Side-chain swaps in a nanobody against a Helicobacter saguini DUF448 protein

The starting design was a 121-residue nanobody modelled against a DUF448 domain-containing protein from Helicobacter saguini. All structures and outcomes were predicted computationally, not measured by experiment.

Target: MRTCIACRKKELQKSLIRLKIEKKIRLYNGFGRSFYLCKECLNSDNSLKSLKKIAKSNDVSEQLKEIREICQQL

Starting nanobody, numbered sequentially: QVQLVESGGGLVQAGGSLRLSCAASGFTSRNSVMWWYRQAPGKEREWVAAINGNGNKTWYADSVKGRFTISRDNAKNTVYLQMNSLKPEDTAVYYCNVIKRRHGYGGDYYWGQGTQVTVSA

The predicted pose of the binder on its target:
């Protein structure tokens, strides 16, 4: 079980998107510190405030659009 | 066994070009998003480019847009990175990477050994 960083709900790890910060928000690649986002928070704006703090960035909305597009291809 | 083997690195003058290859084995790569990363001395590994399984969608880091092109040849199970207009800042070890999904969003992460690219002024 892991916690979604945005809504704080606990879900099975396999049900969550695993991400990391590398200047921008990226899909986890096997190295370093990671965090989790549930599908609902990935696909909505209610995650933006939490993610702006973690990423220290104002263009989080654009970064999430790219992550959503890549996730559709997985 | 899943294996990724990078090749095509070398020494090149600024403004030059190189083409990197990532040969995949032990899985059918046409079903997987493939990534290129790089790591410069003293820096963290950073994402460079990605390509979807059939090759019709590509994504690039801002620092390489317009200069680098990712492509794939699924008959050869190989992904390429064409690097044009190279700068000294592009000097790094280049790695390819795949996430092999098991179920849901979970997966295993596989990396190649890397290929050195050195761009001299």
């Amino acid at each position: 079980m892991r916690t979604c960083i945005a809504c704080r709900k606990k879900e099975l790890q396999k049900s969550l998107i695993r991400l990391k910060i590398e200047k921008k928000i990226r899909l986890y690649n096997g190295f370093g510190r990671s965090f989790y986002l549930c599908k609902e928070c990935l696909n909505s704006d209610n995650s933006l405030k939490s993610l702006k703090k973690i990423a220290k960035s104002n263009d989080v909305s654009e970064q999430l659009k790219e992550i959503r597009e890549i996730c559709q291809q997985l | 066994q899943v294996q990724l083997v990078e090749s095509g690195g070398g020494l090149v003058q600024a403004g030059g070009s190189l083409r990197l290859s990532c040969a995949a084995s032990g899985f059918t790569s046409r079903n997987s998003v493939m990534w290129w990363y790089r790591q410069a001395p003293g820096k963290e590994r950073e994402w460079v480019a990605a390509i979807n399984g059939n090759g019709n969608k590509t994504w690039y880091a801002d620092s390489v847009k317009g200069r680098f092109t990712i492509s794939r040849d699924n008959a050869k199970n190989t992904v390429y990175l064409q690097m044009n207009s190279l700068k000294p800042e592009d000097t790094a070890v280049y790695y390819c990477n795949v996430i092999k999904r098991r179920h849901g969003y979970g997966g295993d992460y596989y990396w190649g050994q890397g290929t050195q690219v050195t761009v001299s002024a």

The nanobody's Val33, Asn52, Trp59 and Arg101 met the target's C-terminal stretch, from helical Glu66 to Leu74. In CDR3, His103 and Tyr105 lay along target residues Lys14 to Ile17. The binder's Tyr37, Tyr109 and Trp111 covered the target's Tyr28 to Phe31 loop, and its Asp62 formed a salt bridge with target Lys24. Each mutant was built on and compared with the best design so far, called the reference. Swaps are always in the nanobody, and their contact partners in the target.

The first mutant changed Trp59 to Ser in CDR2. The tryptophan had packed against helical Glu66, Glu69, Ile70 and Gln73 and hydrogen-bonded to Glu69. The calculation strongly disfavored the swap. No reliable pose emerged, probably because serine was too small to cover that helix face.

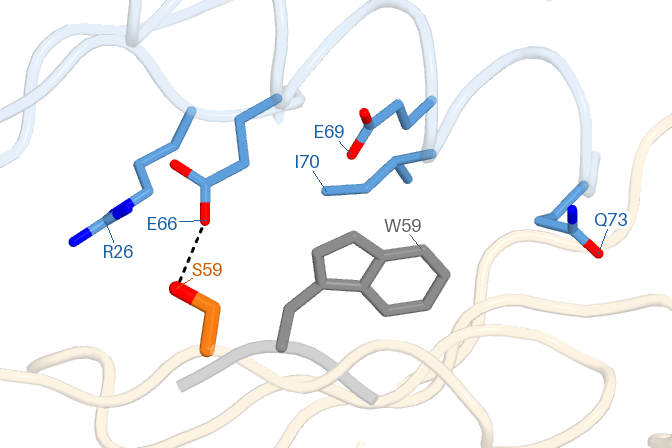
Trp59 to Ser near target Arg26, Glu66, Glu69, Ile70 and Gln73, with the old side chain gray, the new one orange and target residues blue. Dashes in these pictures mark polar contacts in a single prediction; the text goes by what most predictions agree on, which may be fewer bonds.

The next mutant combined Arg30 to Ser, Ile99 to Met and Tyr105 to Leu. Arg30 had no lasting contact, Ile99 grazed Tyr28, and Tyr105 lay against Ser15, Leu16 and Ile17 with a backbone hydrogen bond to Lys14. It ranked better and became the reference. Met99 reached Leu74, and Leu105 kept the tyrosine's contacts while adding Lys39. Ser30 made no steady contact, and the binder's Trp35 lost Leu27. Better hydrophobic fit in CDR3 was a plausible cause, though no single swap could be credited.

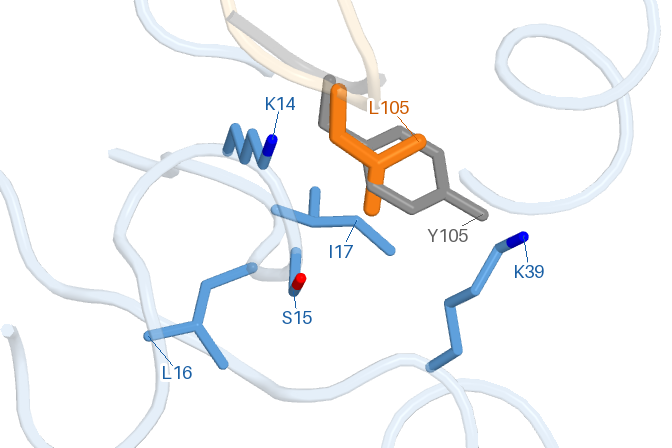
Tyr105 to Leu beside target Lys14, Ser15, Leu16, Ile17 and Lys39.

Trp59 to Arg then replaced the ring lying on the Glu66 to Gln73 helix. This mutant was far less likely to bind, by the model, and could not be placed with confidence. A positive charge might have suited the nearby glutamates, but apparently could not substitute for a broad, rigid ring.

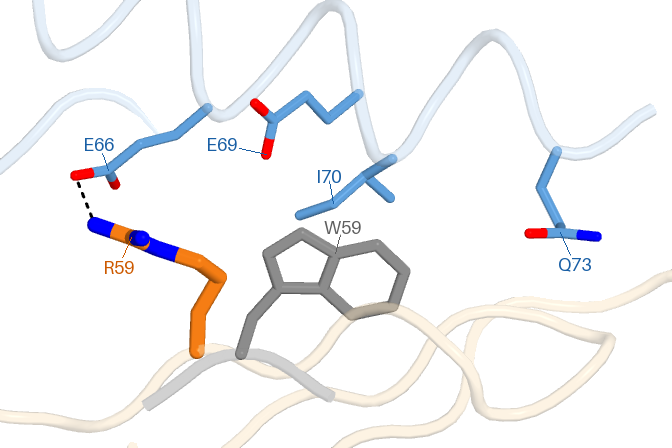
Trp59 to Arg beside target Glu66, Glu69, Ile70 and Gln73.

Thr28 to Ile, Lys100 to Glu and Leu105 to Tyr came together. Of the old residues, only Leu105 had steady contacts, along Lys14 to Ile17 and at Lys39. The predicted effect was negative. Tyr105 kept Ile17 and Lys39 but shifted toward Cys71 and Leu74, and its backbone bond moved from Lys14 to Arg18. The binder's Trp35 regained Leu27. The shift suggested that leucine fitted better, although the other swaps, still out of contact, could have contributed.

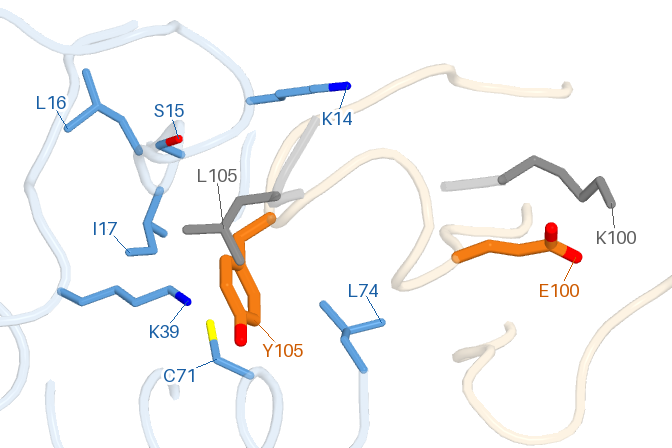
Leu105 to Tyr and Lys100 to Glu, with target Lys14 to Ile17, Lys39, Cys71 and Leu74.

Trp59 to Asn put a small amide where the indole had covered the helix and bonded to Glu69. It ranked far worse, with no dependable pose. Asparagine can also donate a hydrogen bond, so the missing size and packing surface probably mattered.

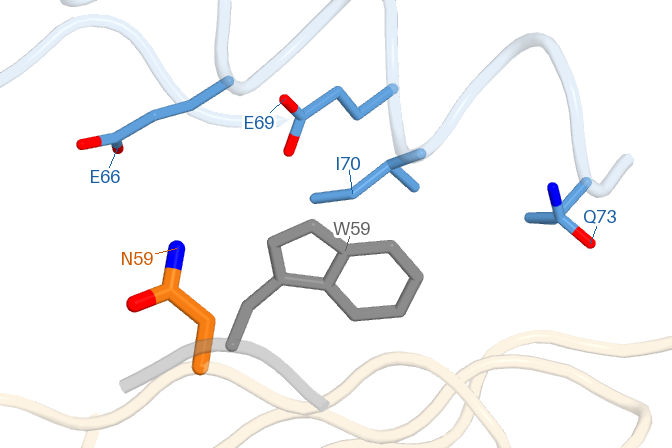
Trp59 to Asn beside target Glu66, Glu69, Ile70 and Gln73.

Gly104 to Tyr enlarged a CDR3 residue that had only brushed Lys14. The ranking was essentially unchanged, and the reference stayed. Tyr104 packed against Ser15, Leu16 and Lys39 and took over the Lys14 backbone bond from Leu105, which moved toward Cys71 and Leu74. The loop seemed mostly to have traded contacts between neighbors.

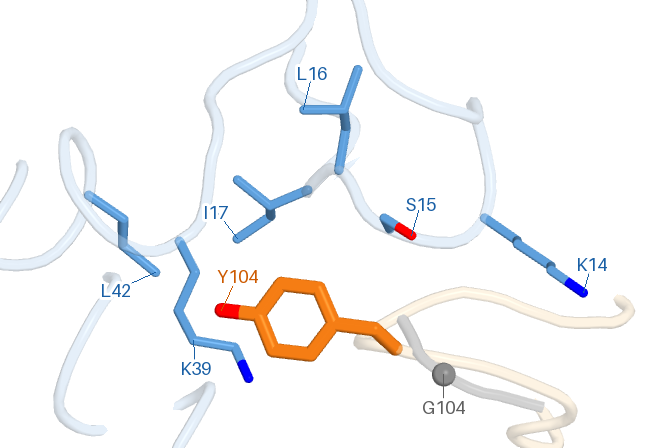
Gly104 to Tyr, with target Lys14 to Ile17, Lys39 and Leu42.

Another mutant joined Trp59 to Phe, Arg101 to Phe and Gly104 to Tyr. Trp59 had covered the helix, Arg101 had packed on Leu74 and hydrogen-bonded to its backbone, and Gly104 had skimmed Lys14. It was predicted to bind far worse, and its placement was uncertain. Since Tyr104 alone had been neutral, suspicion fell on the phenylalanines, whose side chains cannot donate hydrogen bonds.

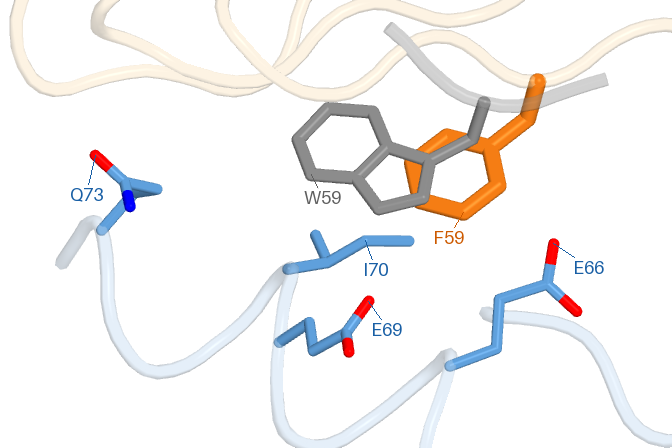
Trp59 to Phe beside target Glu66, Glu69, Ile70 and Gln73.

Val33 to His, Asn52 to Leu and Tyr109 to Arg followed as a set. Val33 had touched Gln73 and Leu74, Asn52 had hydrogen-bonded to Gln73, and Tyr109 had rested on Tyr28, Asn29 and Gly30. The predicted effect was strongly negative, and no trustworthy complex resulted. Crowding near Gln73, a lost hydrogen bond or the missing aromatic ring could each have been responsible.

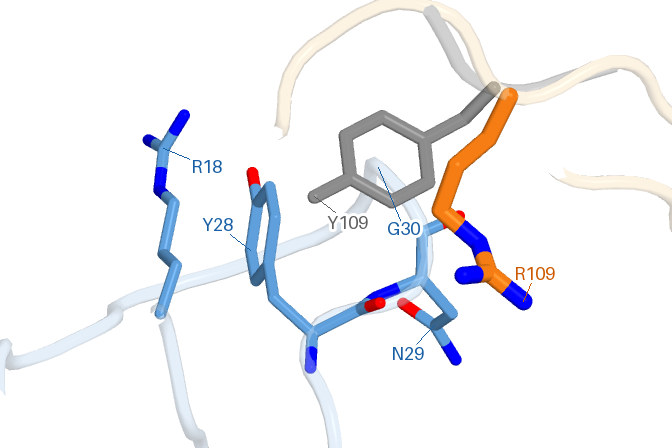
Tyr109 to Arg, laid onto the earlier design's pose, with target Arg18, Tyr28, Asn29 and Gly30.

Arg101 to Glu reversed the charge of a residue that packed on Leu74 and bonded to its backbone. The calculation disfavored it. Glu101 made no steady contact, and the binder's Leu105 and Trp111 lost their bonds to Lys14 and Asn29, though new ones formed elsewhere. Glutamate probably could not replace arginine as a donor to the backbone oxygen.

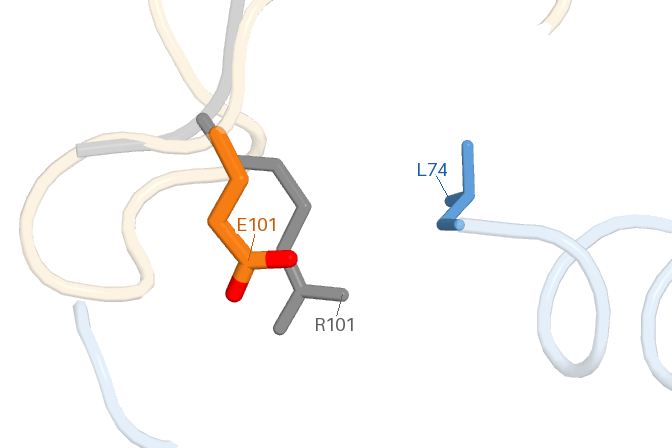
Arg101 to Glu near target Leu74.

Arg101 to Pro, Gly104 to Ile and Tyr109 to Arg altered CDR3 where it had held Leu74, brushed Lys14 and covered Tyr28 to Gly30. The model rated this mutant far less likely to bind and found no convincing pose. Proline and branched isoleucine may have strained the loop, while a hydrogen-bond donor and an aromatic contact were also removed. These effects could not be separated.

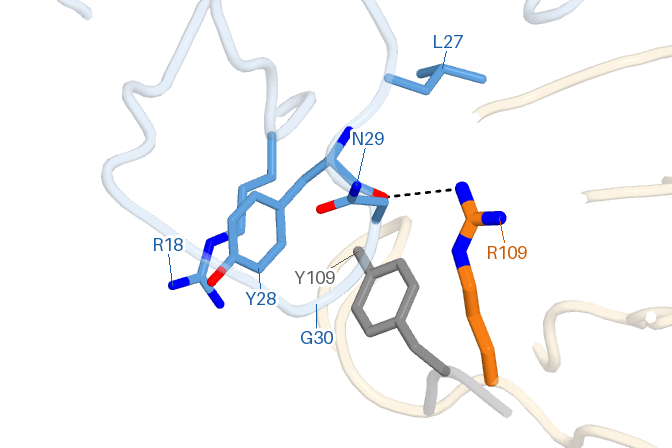
Tyr109 to Arg, with target Arg18 and Leu27 to Gly30.

Gly106 to Leu added a side chain where there had been only slight contact with Lys14. The mutant was predicted to bind better and became the reference. Leu106 packed against Gln13 and Lys14, and the binder's His103 also met Lys14, while Leu105 lost Ser15. Leucine probably covered the nonpolar stems of these polar target residues.

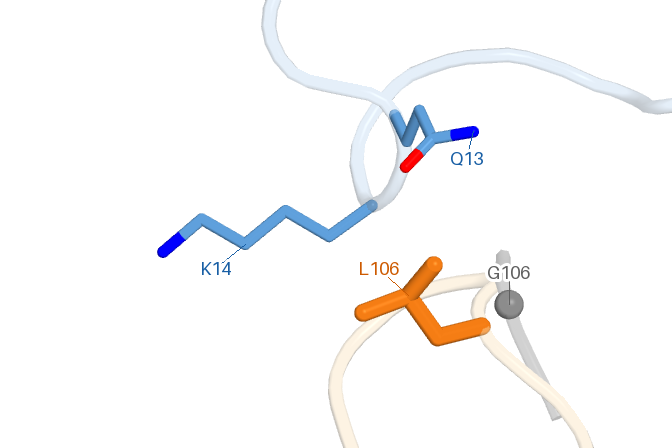
Gly106 to Leu beside target Gln13 and Lys14.

Lys57 to Leu, Trp59 to Thr and Asn97 to Ser were made together. Lys57 had touched Gln73, Trp59 had engaged Glu69, Ile70 and Gln73, and Asn97 had grazed Asn29. The mutant ranked far worse. Leu57 met Glu69, Thr59 touched only Glu66, and Ser97 had no steady partner. The binder's Val33 slid from Gln73 and Leu74 to Ile70. Given the single swaps at position 59, losing tryptophan was the likeliest cause.

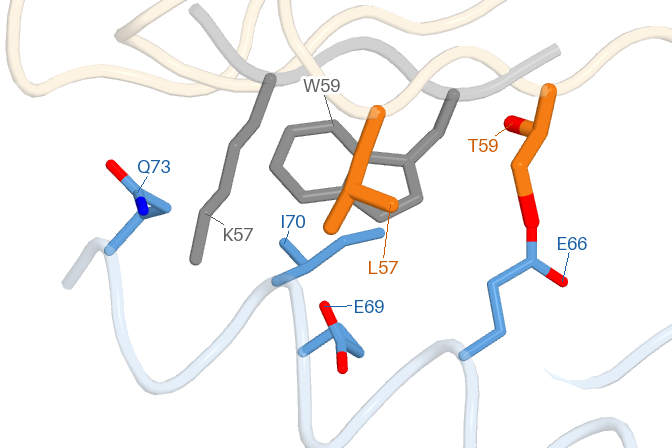
Trp59 to Thr and Lys57 to Leu, with target Glu66, Glu69, Ile70 and Gln73.

Gly107 to Tyr placed a ring at a CDR3 position with no lasting target contact. The calculation favored it, making it the reference. Tyr107 packed on Leu74, which Arg101 now held only by its hydrogen bond. The binder's Trp35 gained Leu27 and Ile70, and Leu105 recovered Ser15, though Trp47 lost Glu66. The ring probably helped bury the hydrophobic end of the target chain.

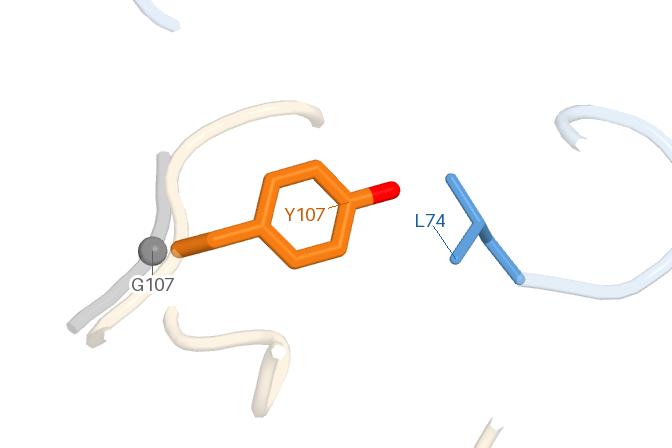
Gly107 to Tyr beside target Leu74.

Tyr109 to Trp enlarged the aromatic residue resting on Tyr28, Asn29 and Gly30. The predicted effect was about neutral, so the reference was kept. Trp109 retained that packing and bonded to the Tyr28 backbone, while Trp111 lost its bond to Asn29. Gains and losses apparently balanced.

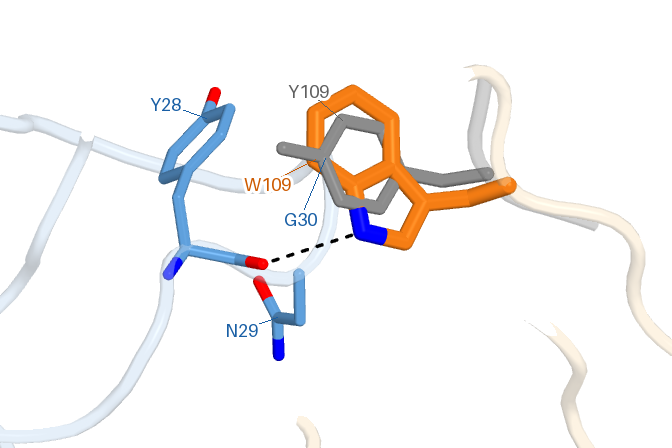
Tyr109 to Trp beside target Tyr28, Asn29 and Gly30.

Trp59 to Phe was next paired with Met99 to Phe and Arg101 to Asp. Trp59 had lain on the helix, Met99 had packed against Leu27 and Leu74, and Arg101 had bonded to the Leu74 backbone. The combination was heavily disfavored and yielded no reliable pose. Losing the donors at 59 and 101 fitted earlier results, but the individual effects remained unknown.

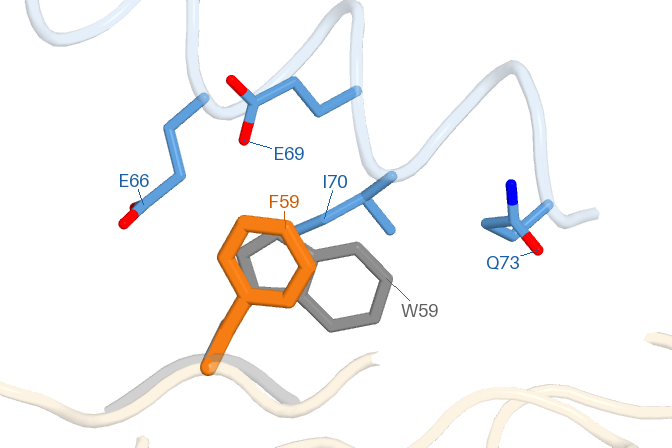
Trp59 to Phe, laid onto the earlier design's pose, with target Glu66, Glu69, Ile70 and Gln73.

Leu105 to Pro changed the residue that bonded backbone to backbone with Lys14 and packed on Ser15, Leu16, Ile17 and Lys39. It was predicted to bind far worse. Pro105 touched only Lys14, which its neighbors His103 and Leu106 lost. Proline lacks a backbone NH and restricts the chain, which likely broke the pairing and displaced the loop.

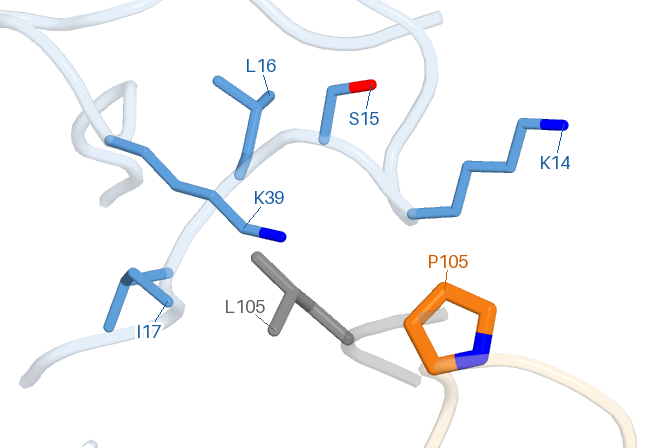
Leu105 to Pro, with target Lys14 to Ile17 and Lys39.

The best design carried Arg30 to Ser, Ile99 to Met, Tyr105 to Leu, Gly106 to Leu and Gly107 to Tyr. It ranked far better than the start, with a confidently predicted interface.

Final nanobody: QVQLVESGGGLVQAGGSLRLSCAASGFTSSNSVMWWYRQAPGKEREWVAAINGNGNKTWYADSVKGRFTISRDNAKNTVYLQMNSLKPEDTAVYYCNVMKRRHGLLYDYYWGQGTQVTVSA

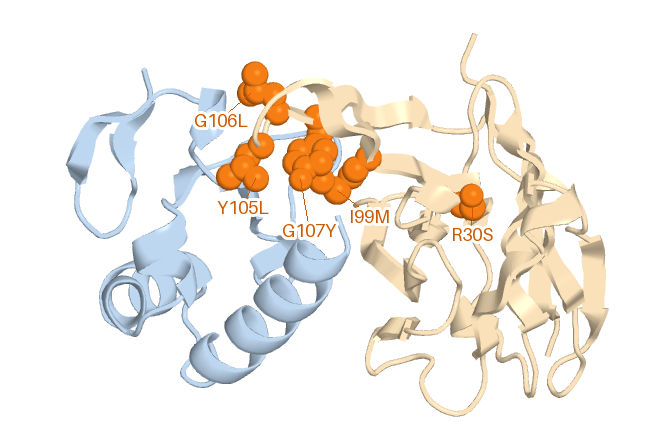
The whole final complex, with the target pale blue, the nanobody pale orange and side chains that differ from the start as orange spheres.

For this target, the predictions favored tryptophan at binder position 59, covering the Glu66 to Gln73 helix and bonding to Glu69. They favored arginine over glutamate at 101 for the Leu74 backbone, with Tyr107 packing on that leucine. Along target Gln13 to Ile17, they favored Leu106 and a residue at 105 able to pair through its backbone. Leu105 and Met99 served well, though they were introduced together. Either tyrosine or tryptophan at 109 suited the Tyr28 to Gly30 loop, and tyrosine at 104 brought no net gain. The calculations argued against replacing Trp59, an acidic residue at 101 and proline at 105. Arginine at 109 was also suspect, but appeared only alongside other swaps.